How does a small helical protein hold on to a surface that is oily in some places and positively charged in others? That is the problem posed by our target, a cytidyltransferase-like domain-containing protein, whose site mixes leucine, isoleucine and proline with lysine and arginine. Nobody has measured binding here: the structures and the outcomes are all computed predictions.

Target: MPDFPADETEKIIMKLVMAFGTFDLLHPGHINFLRQAKKYGGLIVVIARDKTVRQVKGKLPRHTEKQRLTAVLGLNLADRAVLGSLKDKYAAIRKYRPGIIVLGYDQKYFTDQLKNFNLKIIRLKAYKPNKYKTSILKLK

Starting minibinder, 75 residues: DEEEDEKLLEKAFELFLKVEDTGSEEDAEEFKKLYKEVDARFAPKAESSSSMAGYMYKALKMMVEQNPILKKFVQ

In silico complex, binder last:
Amino acid sequence: MPDFPADETEKIIMKLVMAFGTFDLLHPGHINFLRQAKKYGGLIVVIARDKTVRQVKGKLPRHTEKQRLTAVLGLNLADRAVLGSLKDKYAAIRKYRPGIIVLGYDQKYFTDQLKNFNLKIIRLKAYKPNKYKTSILKLK
Amino acid sequence: DEEEDEKLLEKAFELFLKVEDTGSEEDAEEFKKLYKEVDARFAPKAESSSSMAGYMYKALKMMVEQNPILKKFVQ
């Protein structure tokens, strides 16, 4: 029997919220972002793969994708954390079908095709952006 | 008061990141001294805390435990 999203009385009716990022060397900016995101519903975090980060930023993160996934889960803010797809940046969106995507103030990608997914995009405010923006740039 | 907690933890994050960047024992020793104060202050509250400072401490602790230089010296 196919699993349709009907009025199932035992299912938890929650909005699903999805966030994307590298989350390397967790700092207060990441924490503030995830705390804000969690307020919108059940939070799924998509962790950028090591290879993707190298392609975009020119070098590997300090922590492996498995370490970064474990660290995000360890905060106990995300309900689920998964590794991103190497081939298709929208794979997690198609699989989990979030109602809400949250973006940091400086995230640029995803917006070109997101309207095709019937979801809401919320851009979250930064936490002390002059301070943590500089720290992120110097470390990378 | 909460602002002071966050300020202390931000200092600890800054020193931690300096250790990550330099790998020096001098930086690690400086961090170790501050971390003892941070751990004593925030560890008793961490289990029940939903504050920004509480999450900052939890994240810092995990980052310290994953750093081979700091894990060695903090134990």

The binder meets the site mainly with its first and third helices. On helix 1, E10, E14 and E20 pair with basic target residues, while F13 rests against the target's H27 and P28. Helix 3 lays M52, Y55, M56, A59, M62 and M63 across largely nonpolar ground. We compare each variant with the reference, the best design so far. Every change is made in the binder.

Q: Could E20R boost predicted binding to the target?

A: No, it likely reduces binding sharply. E20 on helix 1 forms a salt bridge with the target's R62 and leans on its L25. With arginine there, the binder cannot be placed with confidence, so repulsion from R62 is a reasonable inference but no more. We keep E20.

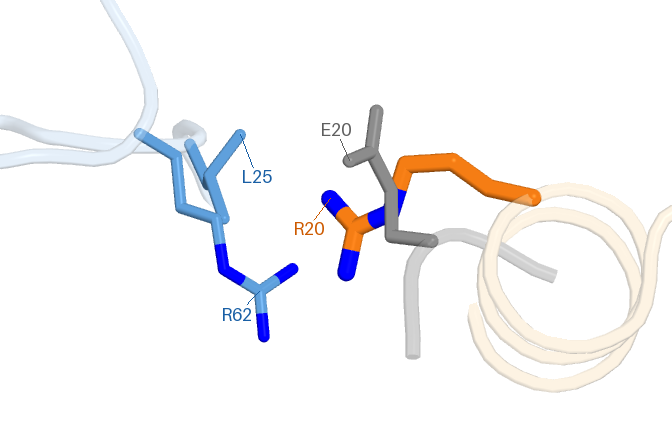
E20R beside target L25 and R62, with the old side chain gray, the new one orange and the target's residues blue. These views use one predicted model apiece and draw its polar contacts as dashes; only those that persist from model to model count as bonds in the text.

Q: Where would you sort Y55F with K58Y: predicted stronger, weaker or unchanged?

A: Much weaker, by prediction. On helix 3, F55 keeps the tyrosine's contacts with target I31, R35 and L77 and adds L75. K58 touches target L75 and hydrogen-bonds to its backbone, whereas Y58 finds no lasting partner. That casts suspicion on K58Y, though the changes come together. Neither is kept.

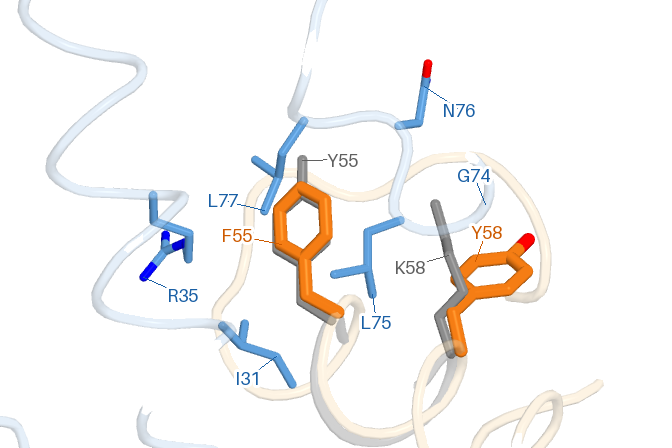
Y55F and K58Y with target I31, R35, L75 and L77.

Q: Does the M62F variant retain less predicted affinity than the reference?

A: No, it is expected to retain about the same. M62 on helix 3 lies against target A71, G74 and L75, while the ring meets Q67, T70 and A71. Trading one patch for another seems to come out even, and M62 stays.

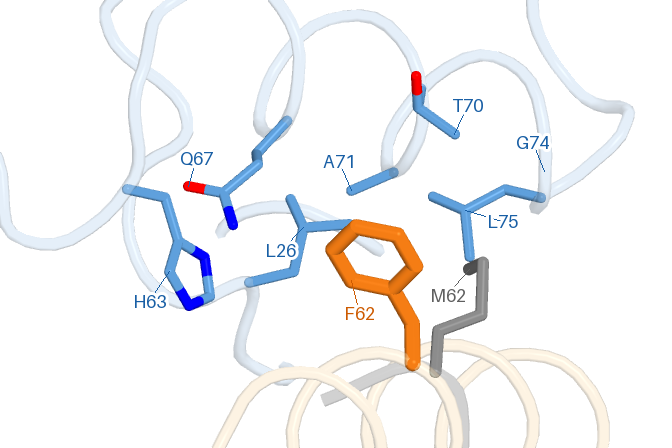
M62F among target Q67, T70, A71, G74 and L75.

Q: Can S51G be regarded as beneficial for engaging the target?

A: No, it is predicted to be inconsequential. Serine and glycine alike only graze target R35 from this binder loop. Neighbouring S50 loses its backbone hydrogen bond to R35 at no evident cost. The reference stands.

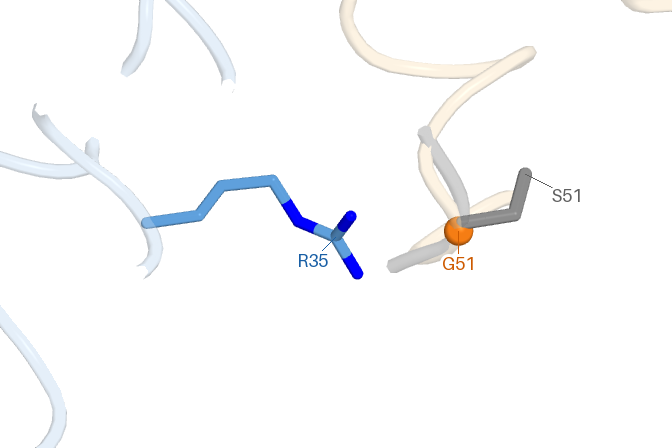
S51G next to target R35.

Q: Say we build E10K into the binder. Gain, loss or no real change?

A: A large predicted loss. E10 on helix 1 makes salt bridges with target K128 and K131 and a hydrogen bond to Y127. K10 gives these up and rests against target Y132, and binder F13 comes away from target H27 and P28. A positive charge probably sits badly beside those lysines, and new contacts around target R62 do not compensate. We keep E10.

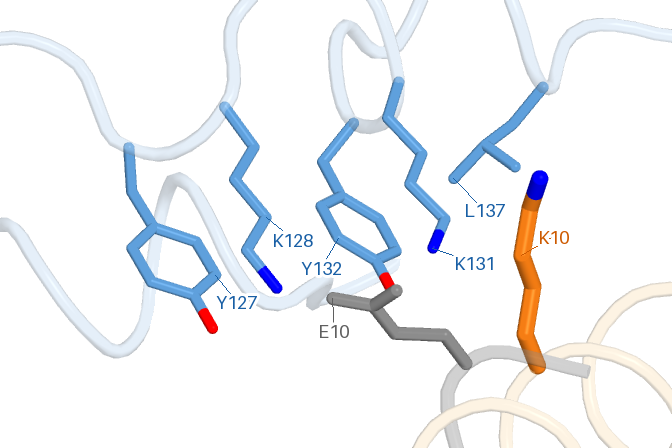
E10K with target Y127, K128, K131 and Y132.

Q: Suppose you are deciding whether to order L17F. Is it predicted to bind better or worse than the reference?

A: Better; modelled binding improves. L17 on helix 1 has no consistent contact with the target, but F17 reaches the target's L25 and H27. The larger ring plausibly covers surface that leucine leaves open. This variant becomes the reference.

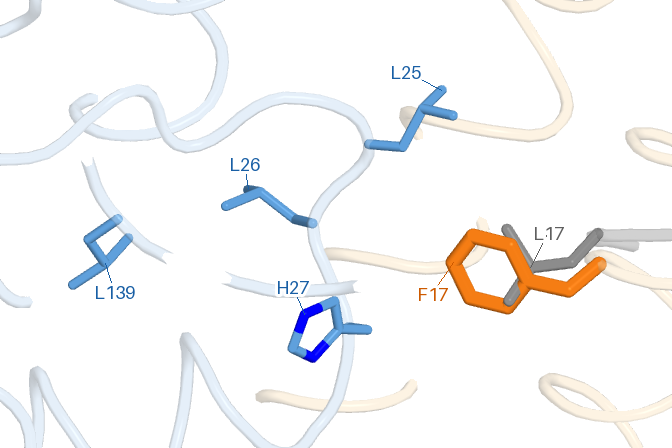
L17F beside target L25, L26 and H27.

Q: Could F13L together with Q66H strengthen predicted binding?

A: No, it likely weakens binding a great deal. F13 lies on target H27 and P28, while L13 merely brushes L26. On helix 3, Q66 hydrogen-bonds to target H63, while H66 touches T70 instead. Binder F17 also loses target H27, suggesting a shifted fit. Either change could be responsible, and we drop both.

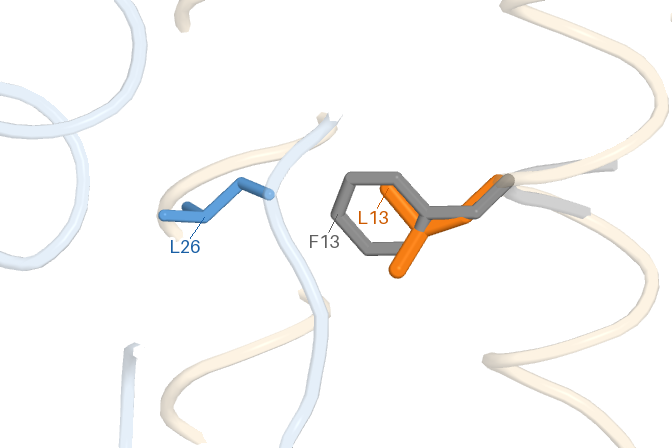
F13L near target L26, with the old binder laid onto the new pose.

Q: Which bin takes E14D with M52F: predicted stronger, weaker or unchanged?

A: A stronger binder, as computed. In the current reference E14 only skims target K131, whereas the shorter D14 forms a salt bridge with it. F52 keeps the methionine's target neighbours, P28, I31, N32, R35 and Y127, perhaps filling the space more snugly with its rigid ring. Binder E10 also gains a hydrogen bond to target Y132. We cannot divide the credit, and both changes enter the reference.

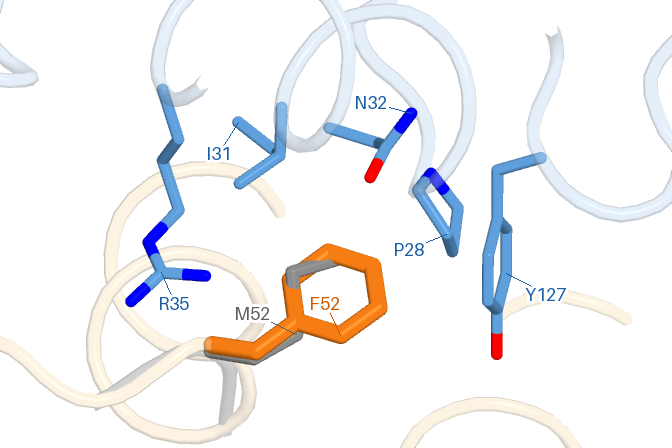
M52F among target P28, I31, N32, R35 and Y127.

Q: Does the variant with E6Y and M62V retain less predicted affinity than the reference?

A: Yes, it is predicted to retain far less. E6 on helix 1 has no settled target partner, while M62 covers target A71, G74 and L75. Valine is shorter and less comfortable in a helix, which may matter, but this variant yields no trustworthy placement from which to read a cause. Neither change is kept.

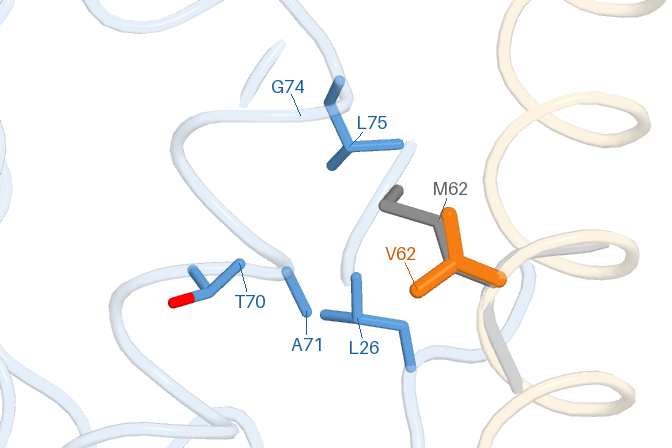
M62V near target A71, G74 and L75, with the variant laid onto the earlier design's pose.

Q: Can we count Q66L as beneficial for engaging the target?

A: Yes, it is predicted to be beneficial. Leucine gives up the glutamine's hydrogen bond to target H63 but nestles against both H63 and Q67. A surface hydrogen bond competes with water, so nonpolar contact may be worth more here. Q66L joins the reference.

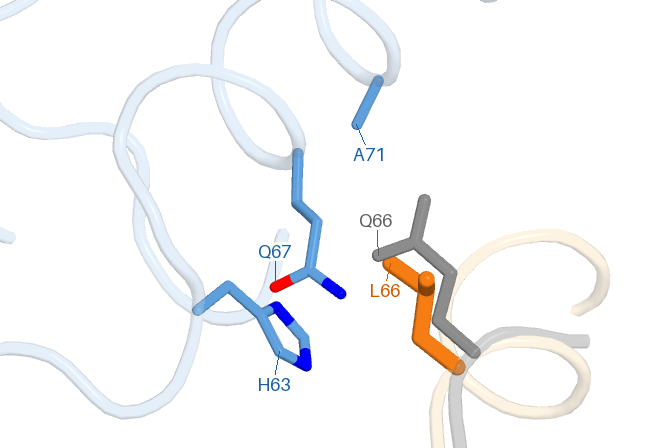
Q66L with target H63, Q67 and A71.

Q: Say we introduce Y55F and M56S. Gain, loss or no real change?

A: No real change in predicted binding. F55 meets target I31, R35 and L77 just as tyrosine does, suggesting that the hydroxyl is dispensable. The small S56 scarcely reaches target P28 and I31, which M56 covers, while binder A59 picks up target L26. Offsetting effects are possible. The reference stays as it is.

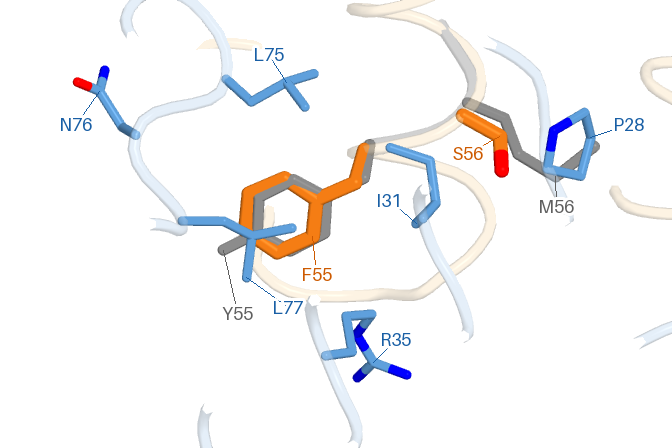
Y55F and M56S with target P28, I31, R35 and L77.

Q: If you order K58V, should you expect better or worse binding than the reference?

A: Neither; computed binding is about the same. By now K58 only brushes target G74, L75 and N76, and valine settles against L75. Lysine therefore seems unnecessary in this setting, but with nothing gained, K58 remains.

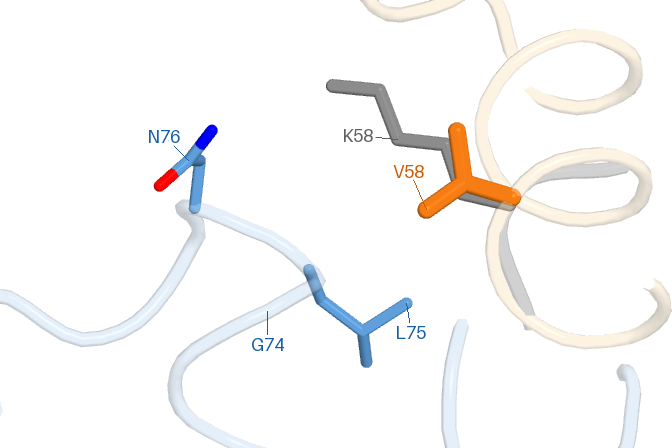
K58V beside target G74, L75 and N76.

Q: Could Y55M with M63R raise predicted affinity?

A: No, it likely lowers it steeply. M55 preserves the contacts with target I31, R35 and L77. M63 sits against target L25 and L26, while R63 hydrogen-bonds to their backbone and still touches L25. Meanwhile binder F16 and E20 lose target L25, and F17 loses H27. A charge among these leucines may unsettle helix 1, although removing the ring at 55 could also hurt. We discard both.

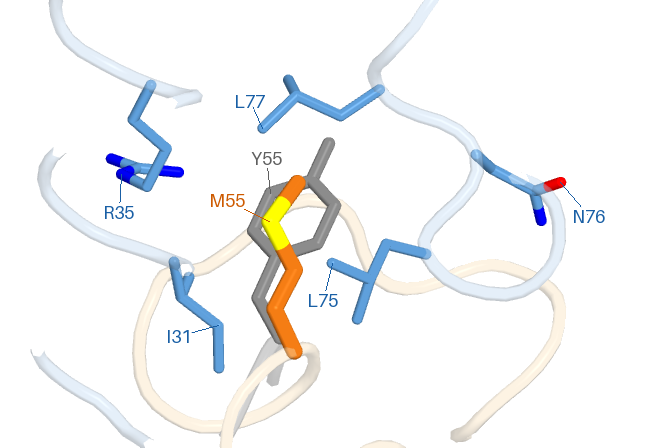
Y55M with target I31, R35 and L77.

Q: How would you sort S50W: predicted stronger, weaker or unchanged?

A: Essentially unchanged, by prediction. This loop position makes a backbone hydrogen bond to target R35 with either residue, and the big indole adds no contact of its own. We keep S50.

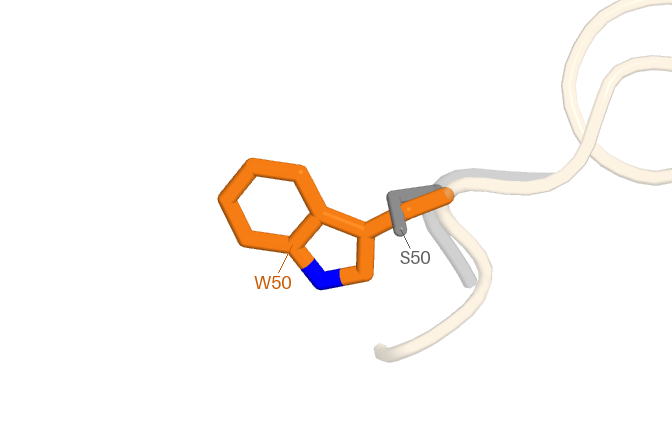
S50W, with no target residue close enough to be drawn.

Q: Is A43G beneficial for engaging the target?

A: No, it is predicted to make little difference. Position 43 lies on helix 2, where neither alanine nor glycine keeps in contact with the target. A43 stays.

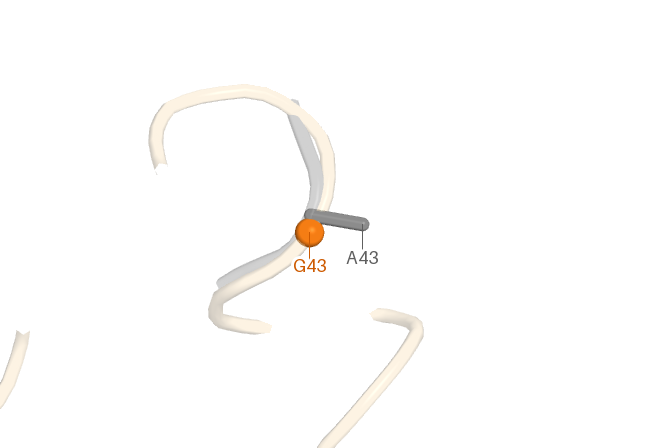
A43G, with no target residue near enough to appear.

Q: Say we combine F13A and E20R. Gain, loss or no real change?

A: A large predicted loss. The changes remove the ring that covers target H27 and P28 and the acid that pairs with target R62, and no reliable complex emerges. E20R is already very damaging alone, so we learn little about F13A itself. Neither is kept.

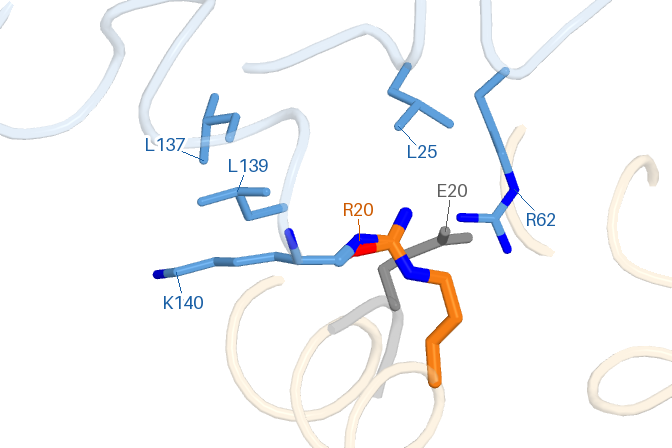
E20R with target L25, R62, L137, L139 and K140.

The best design overall carries E14D, L17F, M52F and Q66L. It is predicted to bind far better than the start, and its interface is modelled with confidence.

Final sequence: DEEEDEKLLEKAFDLFFKVEDTGSEEDAEEFKKLYKEVDARFAPKAESSSSFAGYMYKALKMMVELNPILKKFVQ

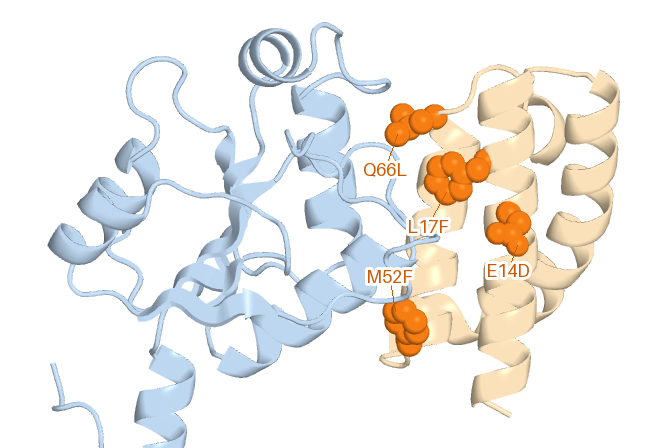
The whole final complex, with the target pale blue, the binder pale orange and the side chains that differ from the start as orange spheres.

So what does this target want? On binder helix 1, the predictions favor acids facing its basic residues: E10 at target K128 and K131, D14 at K131, and E20 at R62. Between them they favor aromatic rings over target L25, H27 and P28. The case for binder F17 is direct, while that for F13 rests on paired changes.

On helix 3, they favor largely nonpolar side chains: F52 and Y55 around target I31 and R35, methionine or phenylalanine at 62 beside target A71, M63 on target L25 and L26, and L66 against target H63 and Q67. D14 and F52 are supported only as a pair. Binder positions 43, 50 and 51 tolerate the changes tried, as do 58 with valine and 56 with serine alongside Y55F.

Above all, the predictions argue against positive charge at binder positions 10 and 20. With less certainty, since each comes with another change, they also discourage shrinking F13 or M62, tyrosine at 58, methionine at 55, histidine at 66 and arginine at 63.